The binder covered a largely hydrophobic surface on the tail assembly chaperone E/41/14-like protein, formed by helices and bordered by an acidic loop. All structures were computed, and every change in binding reflects a prediction model's assessment of the interface rather than a measurement.

Target sequence: MARVVDITDKLSFEGNPSLKIKGKKLEVNADAPTMLKVMGLMGSDDPGINEILTTYNMLFPDKSKEEIEKLKLDFNDLIVVVHEAIDLITGETNAQGEQ

Starting design, an 81-residue minibinder: GEREYEAFKVRARAAIAEGQRAVERLKREVARKGKANSGKEQIQVFFIRLYIFVLKDALAAGDRKRAVFAYNLLKDALRKV

Backbone model:
């Protein structure tokens, strides 16, 4: 019989983190496949505006995107939102009162 | 005023130069550490280069509001380097 090892107790099962914008908590997708794809995009030699849109679509669940669309952000604000989301999932977030 | 904006443009060009130097340092760190160990640096390079691009575009367009916004983002990114 093939070996089975239960590793449940070795895993954290931390849920996705969230950004707060105007009092709304917006879940950010931090699963491992998403993080790997984002890191691959960010490692490109040419900074591109299209990478921001692609990253936005990968980082935010549909519920979060619905709320973000209601905010009617301009492009520069969307760049900030994506940057903060990346910092959040990579653990680079500053202690500037974000909670 | 115009005098304040001219002084701002000097600071903005200095920040661009600082950002370009930071990108070169970070790229050397990426090369030294290898891709698997330099995710932070790769992300920093991407955003610093993006903010330089946005700032240059805003300056060329004479869009003062966008230029100040991009300048502040660039400075914040550089502070983390």
């Amino acid at each position: 019989m093939a070996r089975v090892v239960d590793i449940t107790d070795k895993l954290s099962f931390e849920g996705n983190p969230s950004l707060k914008i105007k009092g709304k908590k917006l879940e950010v997708n931090a699963d491992a496949p998403t993080m790997l794809k984002v890191m691959g995009l960010m490692g490109s030699d040419d900074p591109g505006i299209n990478e921001i849109l692609t990253t936005y679509n990968m980082l935010f669940p549909d519920k979060s995107k619905e709320e973000i669309e209601k905010l009617k952000l301009d492009f520069n604000d969307l760049i900030v939102v994506v940057h903060e989301a990346i910092d959040l999932i990579t653990g680079e977030t500053n202690a500037q009162g974000e909670q | 005023g115009e005098r304040e904006y001219e002084a701002f443009k000097v600071r903005a060009r200095a920040a661009i130069a600082e950002g370009q130097r930071a990108v070169e340092r970070l790229k050397r760190e990426v090369a030294r550490k290898g891709k698997a160990n330099s995710g932070k640096e790769q992300i920093q390079v991407f955003f610093i280069r993006l903010y330089i691009f946005v700032l240059k575009d805003a300056l060329a367009a004479g869009d003062r509001k966008r230029a100040v916004f991009a300048y502040n983002l660039l400075k914040d990114a550089l502070r983390k380097v």

The binder initially laid I43, F46, F47, L50 and Y51 of helix 2 across this surface, with helix 3 beside target N76 and V80. Each design was made from, and compared with, the best one so far, termed the working design.

R49→M, Y51→N and R66→T together were expected to weaken the complex. Binder R49 had hydrogen-bonded to the target D45 backbone, Y51 had packed against target I79 and hydrogen-bonded to H83, and R66 had grazed target N76. The variant could not be placed reliably, so the loss of those hydrogen bonds is only a possible cause.

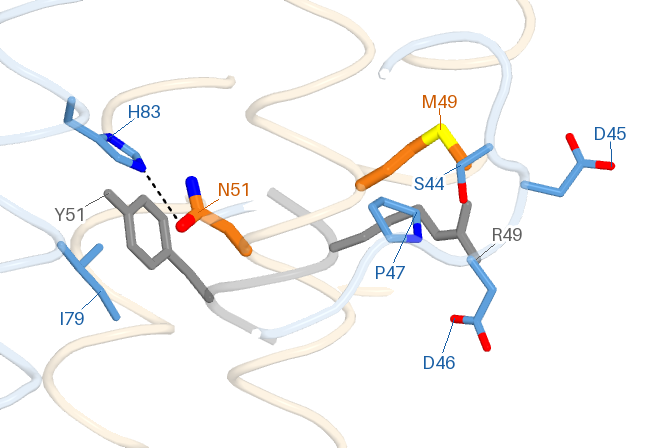
R49→M and Y51→N near target D45, P47, I79 and H83, with old side chains gray, new ones orange and target residues blue. Here and below, any dashes link polar atoms that lie close in one sampled model; the text follows the consensus of the predictions, so the two can differ.

Put simply, R66→S was predicted to make the binder stick more tightly, and it entered the working design. Both arginine and serine only brushed target N76 from helix 3, so the contacts did not explain the gain.

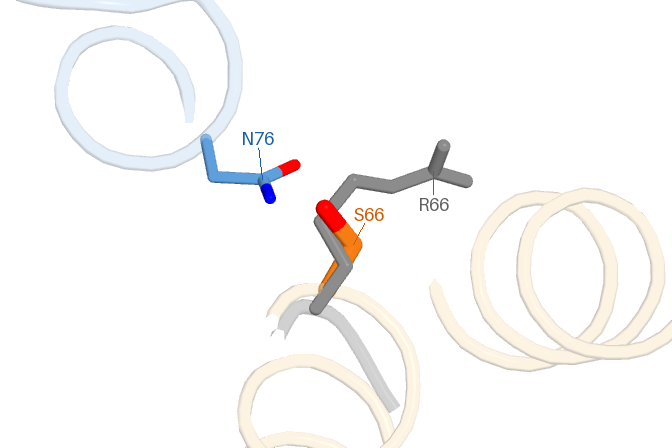
R66→S beside target N76.

For this binder, L50→V helped modelled binding and was retained. The shorter side chain kept target I79 and exchanged target I52 for I49. Binder K35 and Q42 gained hydrogen bonds to the target G43 backbone, binder F47 traded target I52 for V82, and binder R49 released target D45 and P47. Valine may have let helix 2 settle differently.

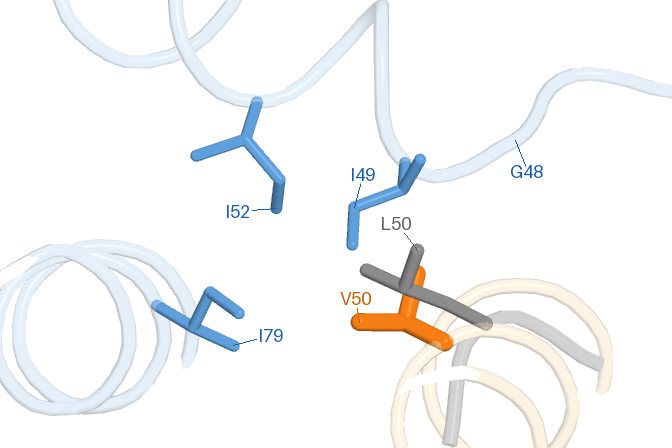
L50→V among target I49, I52 and I79.

When I43→W, S66→A and F69→I were tried, predicted binding dropped sharply. Binder I43 had rested against target M39 and I86, while F69 had covered target N76 and V80 and S66 had made little contact. No dependable arrangement emerged. Tryptophan may have been too bulky for its site, although its effect was not isolated.

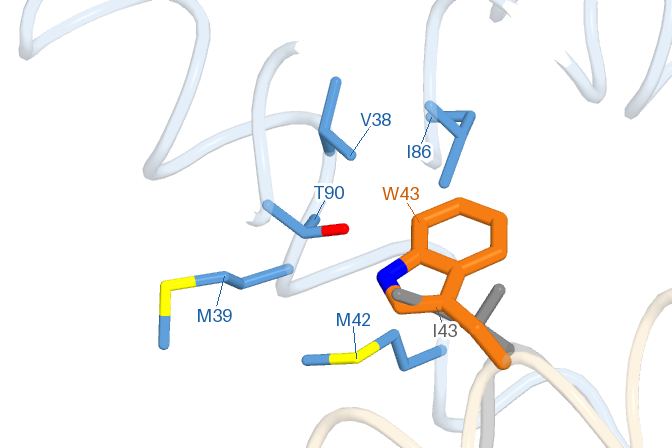
I43→W near target M39, M42 and I86.

The computed reading of K40→S, F53→W and S66→N was probably no real difference in affinity, and the working design stood. Serine largely gave up the lysine's contact with target E92, tryptophan met target I49 as phenylalanine had, and asparagine stayed at the fringe of target N76. These positions appeared tolerant, unless opposing effects cancelled.

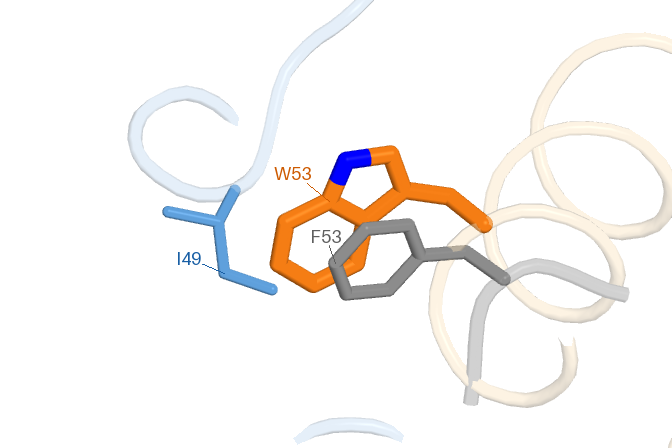
F53→W beside target I49.

In silico, the affinity of the G39→I design declined relative to the working design. Isoleucine packed against target M39, which glycine had scarcely reached, and binder I43 gained target T90, but binder Q42 lost its hydrogen bond to target G43. That bond had also vanished without penalty in the preceding design, leaving the cause unclear.

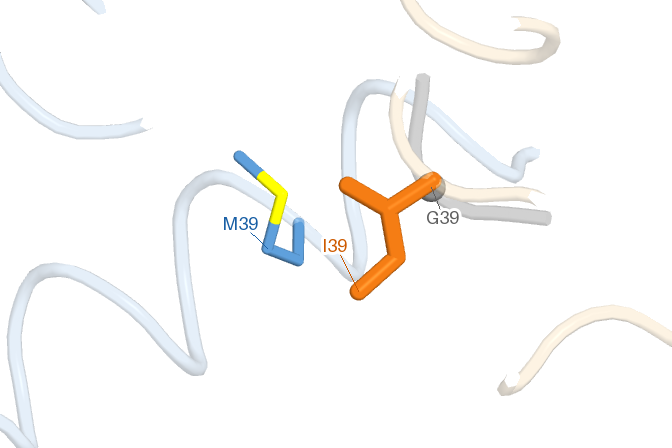
G39→I beside target M39.

F46→K was expected to weaken the complex greatly. The binder's ring had nestled among target M42, P47, E51 and I52. Lysine kept only M42 of these and hydrogen-bonded to target S44, while the binder's bonds to the target G43 backbone disappeared. The new polar contacts apparently could not replace a broad aromatic face between the target's helices and loop.

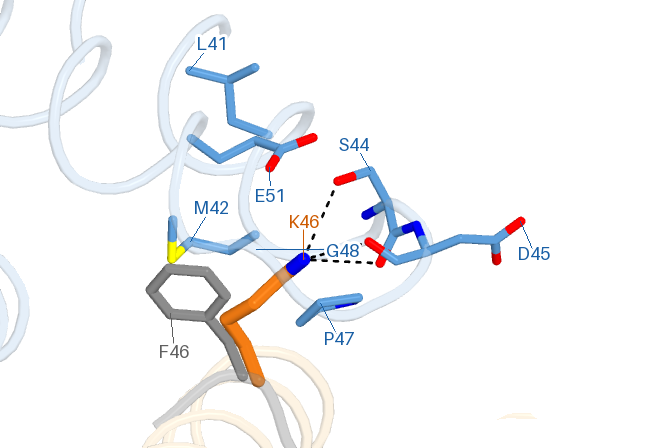
F46→K among target M42, S44, P47 and E51.

In short, G39→D with I43→V gave tighter predicted binding, and both were carried forward. Aspartate lay against target M39 more fully than glycine had, and valine preserved the isoleucine's contacts with target M39 and I86. Binder Q42 and F47 gained packing with target M39 and I79, respectively, although binder K80 lost its salt bridge to target D87. The smaller valine may have eased the fit, but neither substitution could be credited alone.

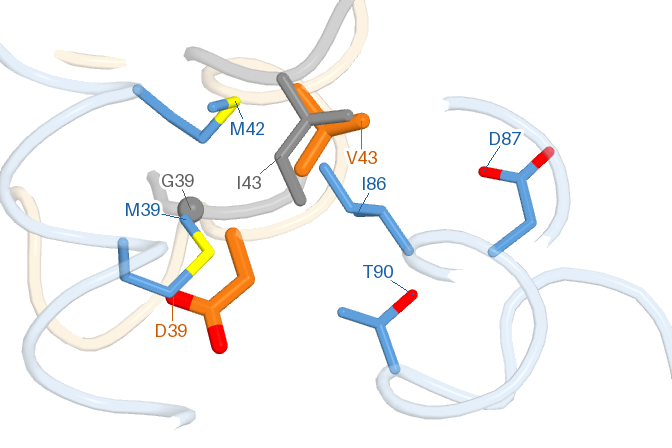
I43→V and G39→D near target M39, M42 and I86.

For this binder, F47→Y, R49→H and Y51→N severely hindered computed binding. Binder F47 had contacted target I79, V82, H83 and I86, R49 had formed a salt bridge with target D46, and Y51 had engaged target I79 and H83. The variant had no trustworthy placement. Adding a hydroxyl at a mostly nonpolar patch while removing the neighbouring ring plausibly contributed.

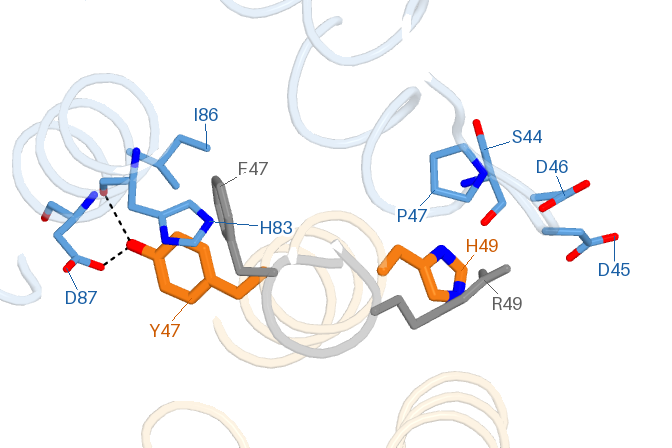
F47→Y and R49→H near target D46, H83 and I86.

With Y51→F and L73→Y, binding fell according to the model. Phenylalanine still packed against target I79 and H83 but lacked the hydroxyl that had hydrogen-bonded to the histidine. On helix 3, tyrosine kept the leucine's contact with target V80 and also reached H83. Either the missing bond or crowding around that histidine could have been responsible.

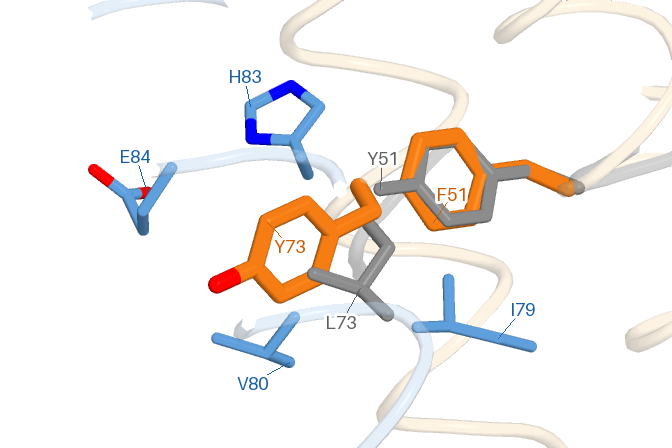
Y51→F and L73→Y near target I79, V80 and H83.

The prediction for F46→V read as a probable large loss of affinity. Valine retained target M42, P47 and I52 but not E51, and binder Q42 parted from target M39. Hydrophobic character alone thus seemed insufficient, presumably because a short, branched side chain could not fill the space left by the ring.

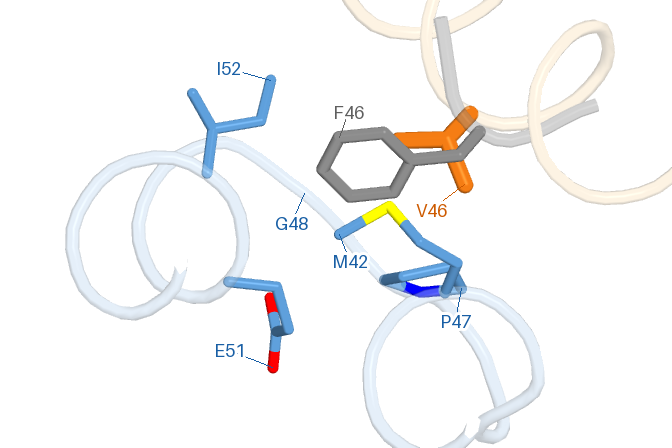
F46→V among target M42, P47, E51 and I52.

In silico, L73→N left affinity on par with the working design, and it was not adopted. Leucine had leaned on target V80, whereas asparagine hardly reached it, suggesting that this helix 3 contact contributed little.

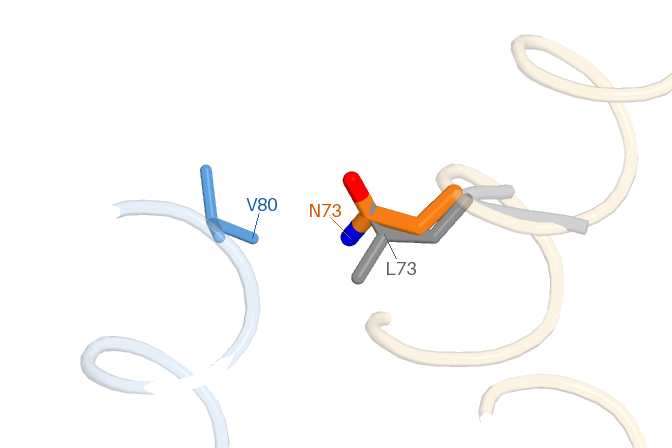
L73→N beside target V80.

F46→E, F47→L and F53→L were expected to weaken the complex substantially. Binder F46 had occupied the site around target M42 and P47, F47 the patch from target I79 to I86, and F53 the surface of target I49. The new contacts could not be assigned with confidence. A charge in place of F46 was a likely contributor, given the lysine result.

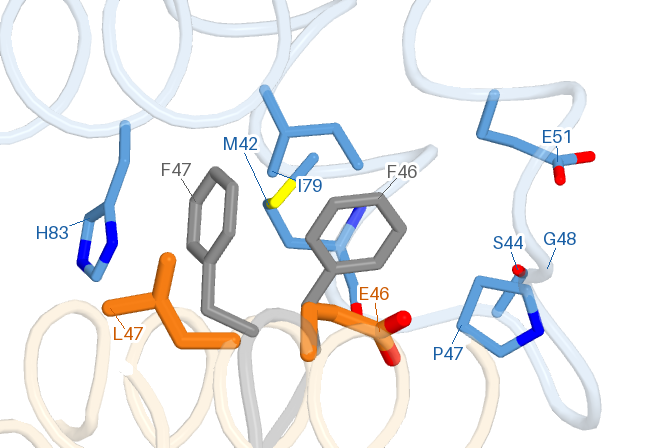
F47→L and F46→E, laid onto the earlier design's pose, near target M42, P47, I79 and H83.

Put simply, F53→N, F69→G and L73→N were predicted to make the binder stick far more tightly, and all three joined the working design. Binder N53 replaced packing against target I49 with hydrogen bonds to target D46 and the P47 backbone, a natural role for an amide beside a polar loop. Binder G69 and N73 largely withdrew from target N76 and V80, while binder V43, F46 and V50 gained target M42, L41 and P47, respectively. Because L73→N alone had been neutral, the gain probably involved the loop bonds, reduced bulk at position 69, or both.

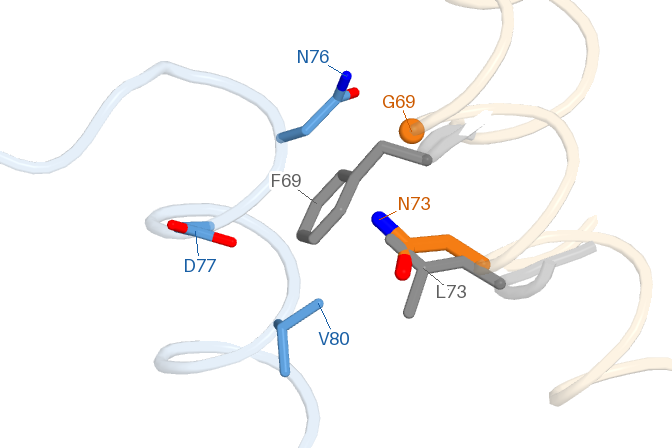
F69→G and L73→N near target N76, D77 and V80.

For this binder, F47→M was binding-neutral in the model and was not kept. Methionine held target H83 and reached I52 but relinquished I79, V82 and I86, while binder V54 picked up target I79. A flexible nonpolar side chain apparently could stand in for this ring.

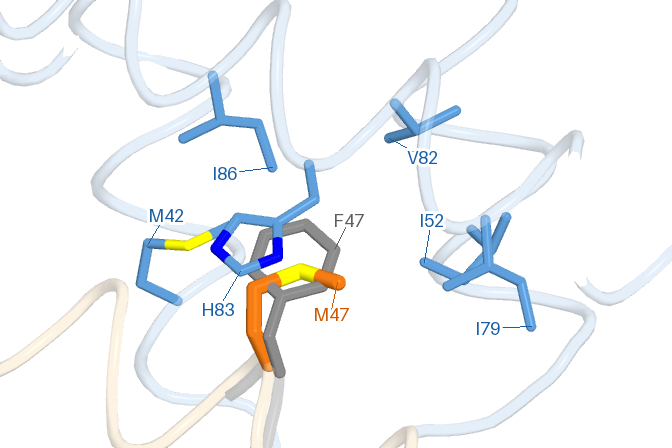
F47→M among target I52, I79, H83 and I86.

When K80→I was tried, modelled binding held steady, and lysine remained in the working design. It had only skirted target E84 and D87, and isoleucine made no persistent target contact, consistent with a peripheral position on helix 3.

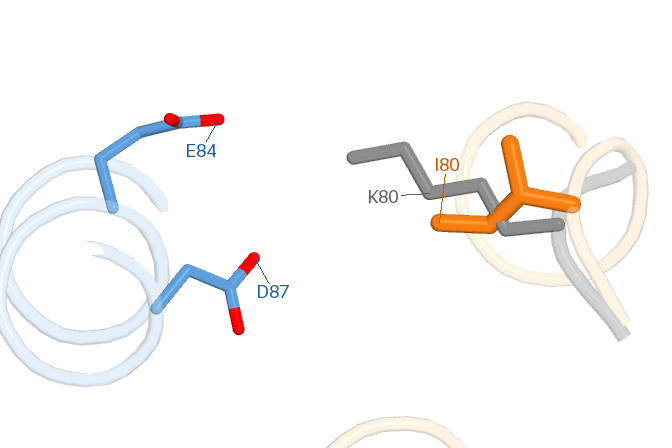
K80→I near target E84 and D87.

D39→L, K40→R and V54→I amounted to a probable loss in computed affinity. Leucine added target T90 to the M39 contact, but binder Q42 and V43 both lost target M39. Arginine gave up target E92, and isoleucine touched target I79 as well as F75. Together with G39→I, this hinted that a large hydrophobic residue at binder position 39 disturbed its neighbours, though the other substitutions may have contributed.

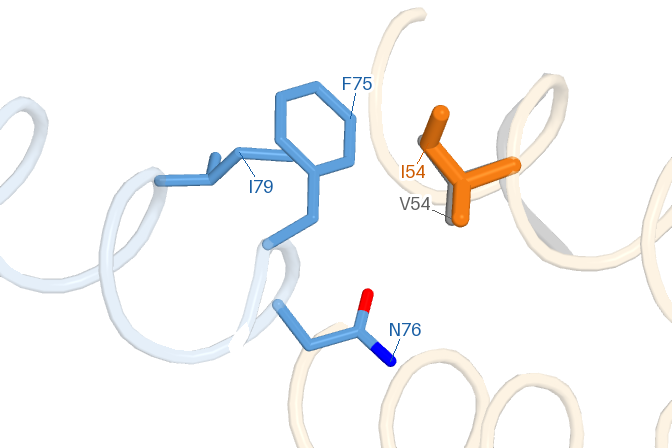
V54→I near target F75, N76 and I79.

In silico, the affinity of the F46→I design fell below that of the working design. Isoleucine kept target M42 but contacted M39 and G43 instead of L41, P47, E51 and I52, and binder R49 lost target P47. The branched side chain seemed unable to span the site as phenylalanine had.

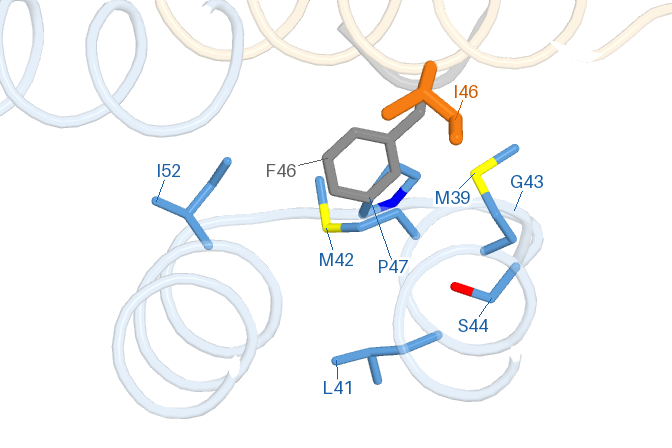
F46→I among target M39, M42, G43 and P47.

The best design overall carried G39→D, I43→V, L50→V, F53→N, R66→S, F69→G and L73→N. It ranked far above the start, and its interface was predicted with confidence.

Final sequence: GEREYEAFKVRARAAIAEGQRAVERLKREVARKGKANSDKEQVQVFFIRVYINVLKDALAAGDRKSAVGAYNNLKDALRKV

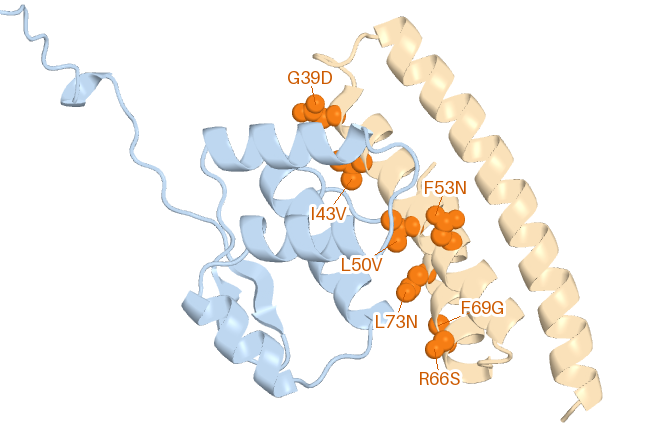
The final complex, with the target pale blue, the binder pale orange and side chains that differ from the start as orange spheres.

Against this target, the predictions favored an interface carried by binder helix 2. The clearest preference was phenylalanine at position 46, set among target L41, M42, P47, E51 and I52. Position 47 accepted phenylalanine or methionine near target H83, and tyrosine at 51 supplied both packing and a hydrogen bond to that histidine, although it was never changed alone. Valine was preferred to leucine at 50, and serine to arginine at 66. With support only from combined substitutions, the predictions also favored aspartate at 39, valine at 43, asparagine at 53 facing the acidic loop, and minimal bulk at 69. Leucine at 73 and lysine at 80 appeared dispensable. The choices to avoid were charged or branched aliphatic side chains at binder position 46, isoleucine at 39 and, less certainly, leucine at 39, tryptophan at 43 and replacement of Y51.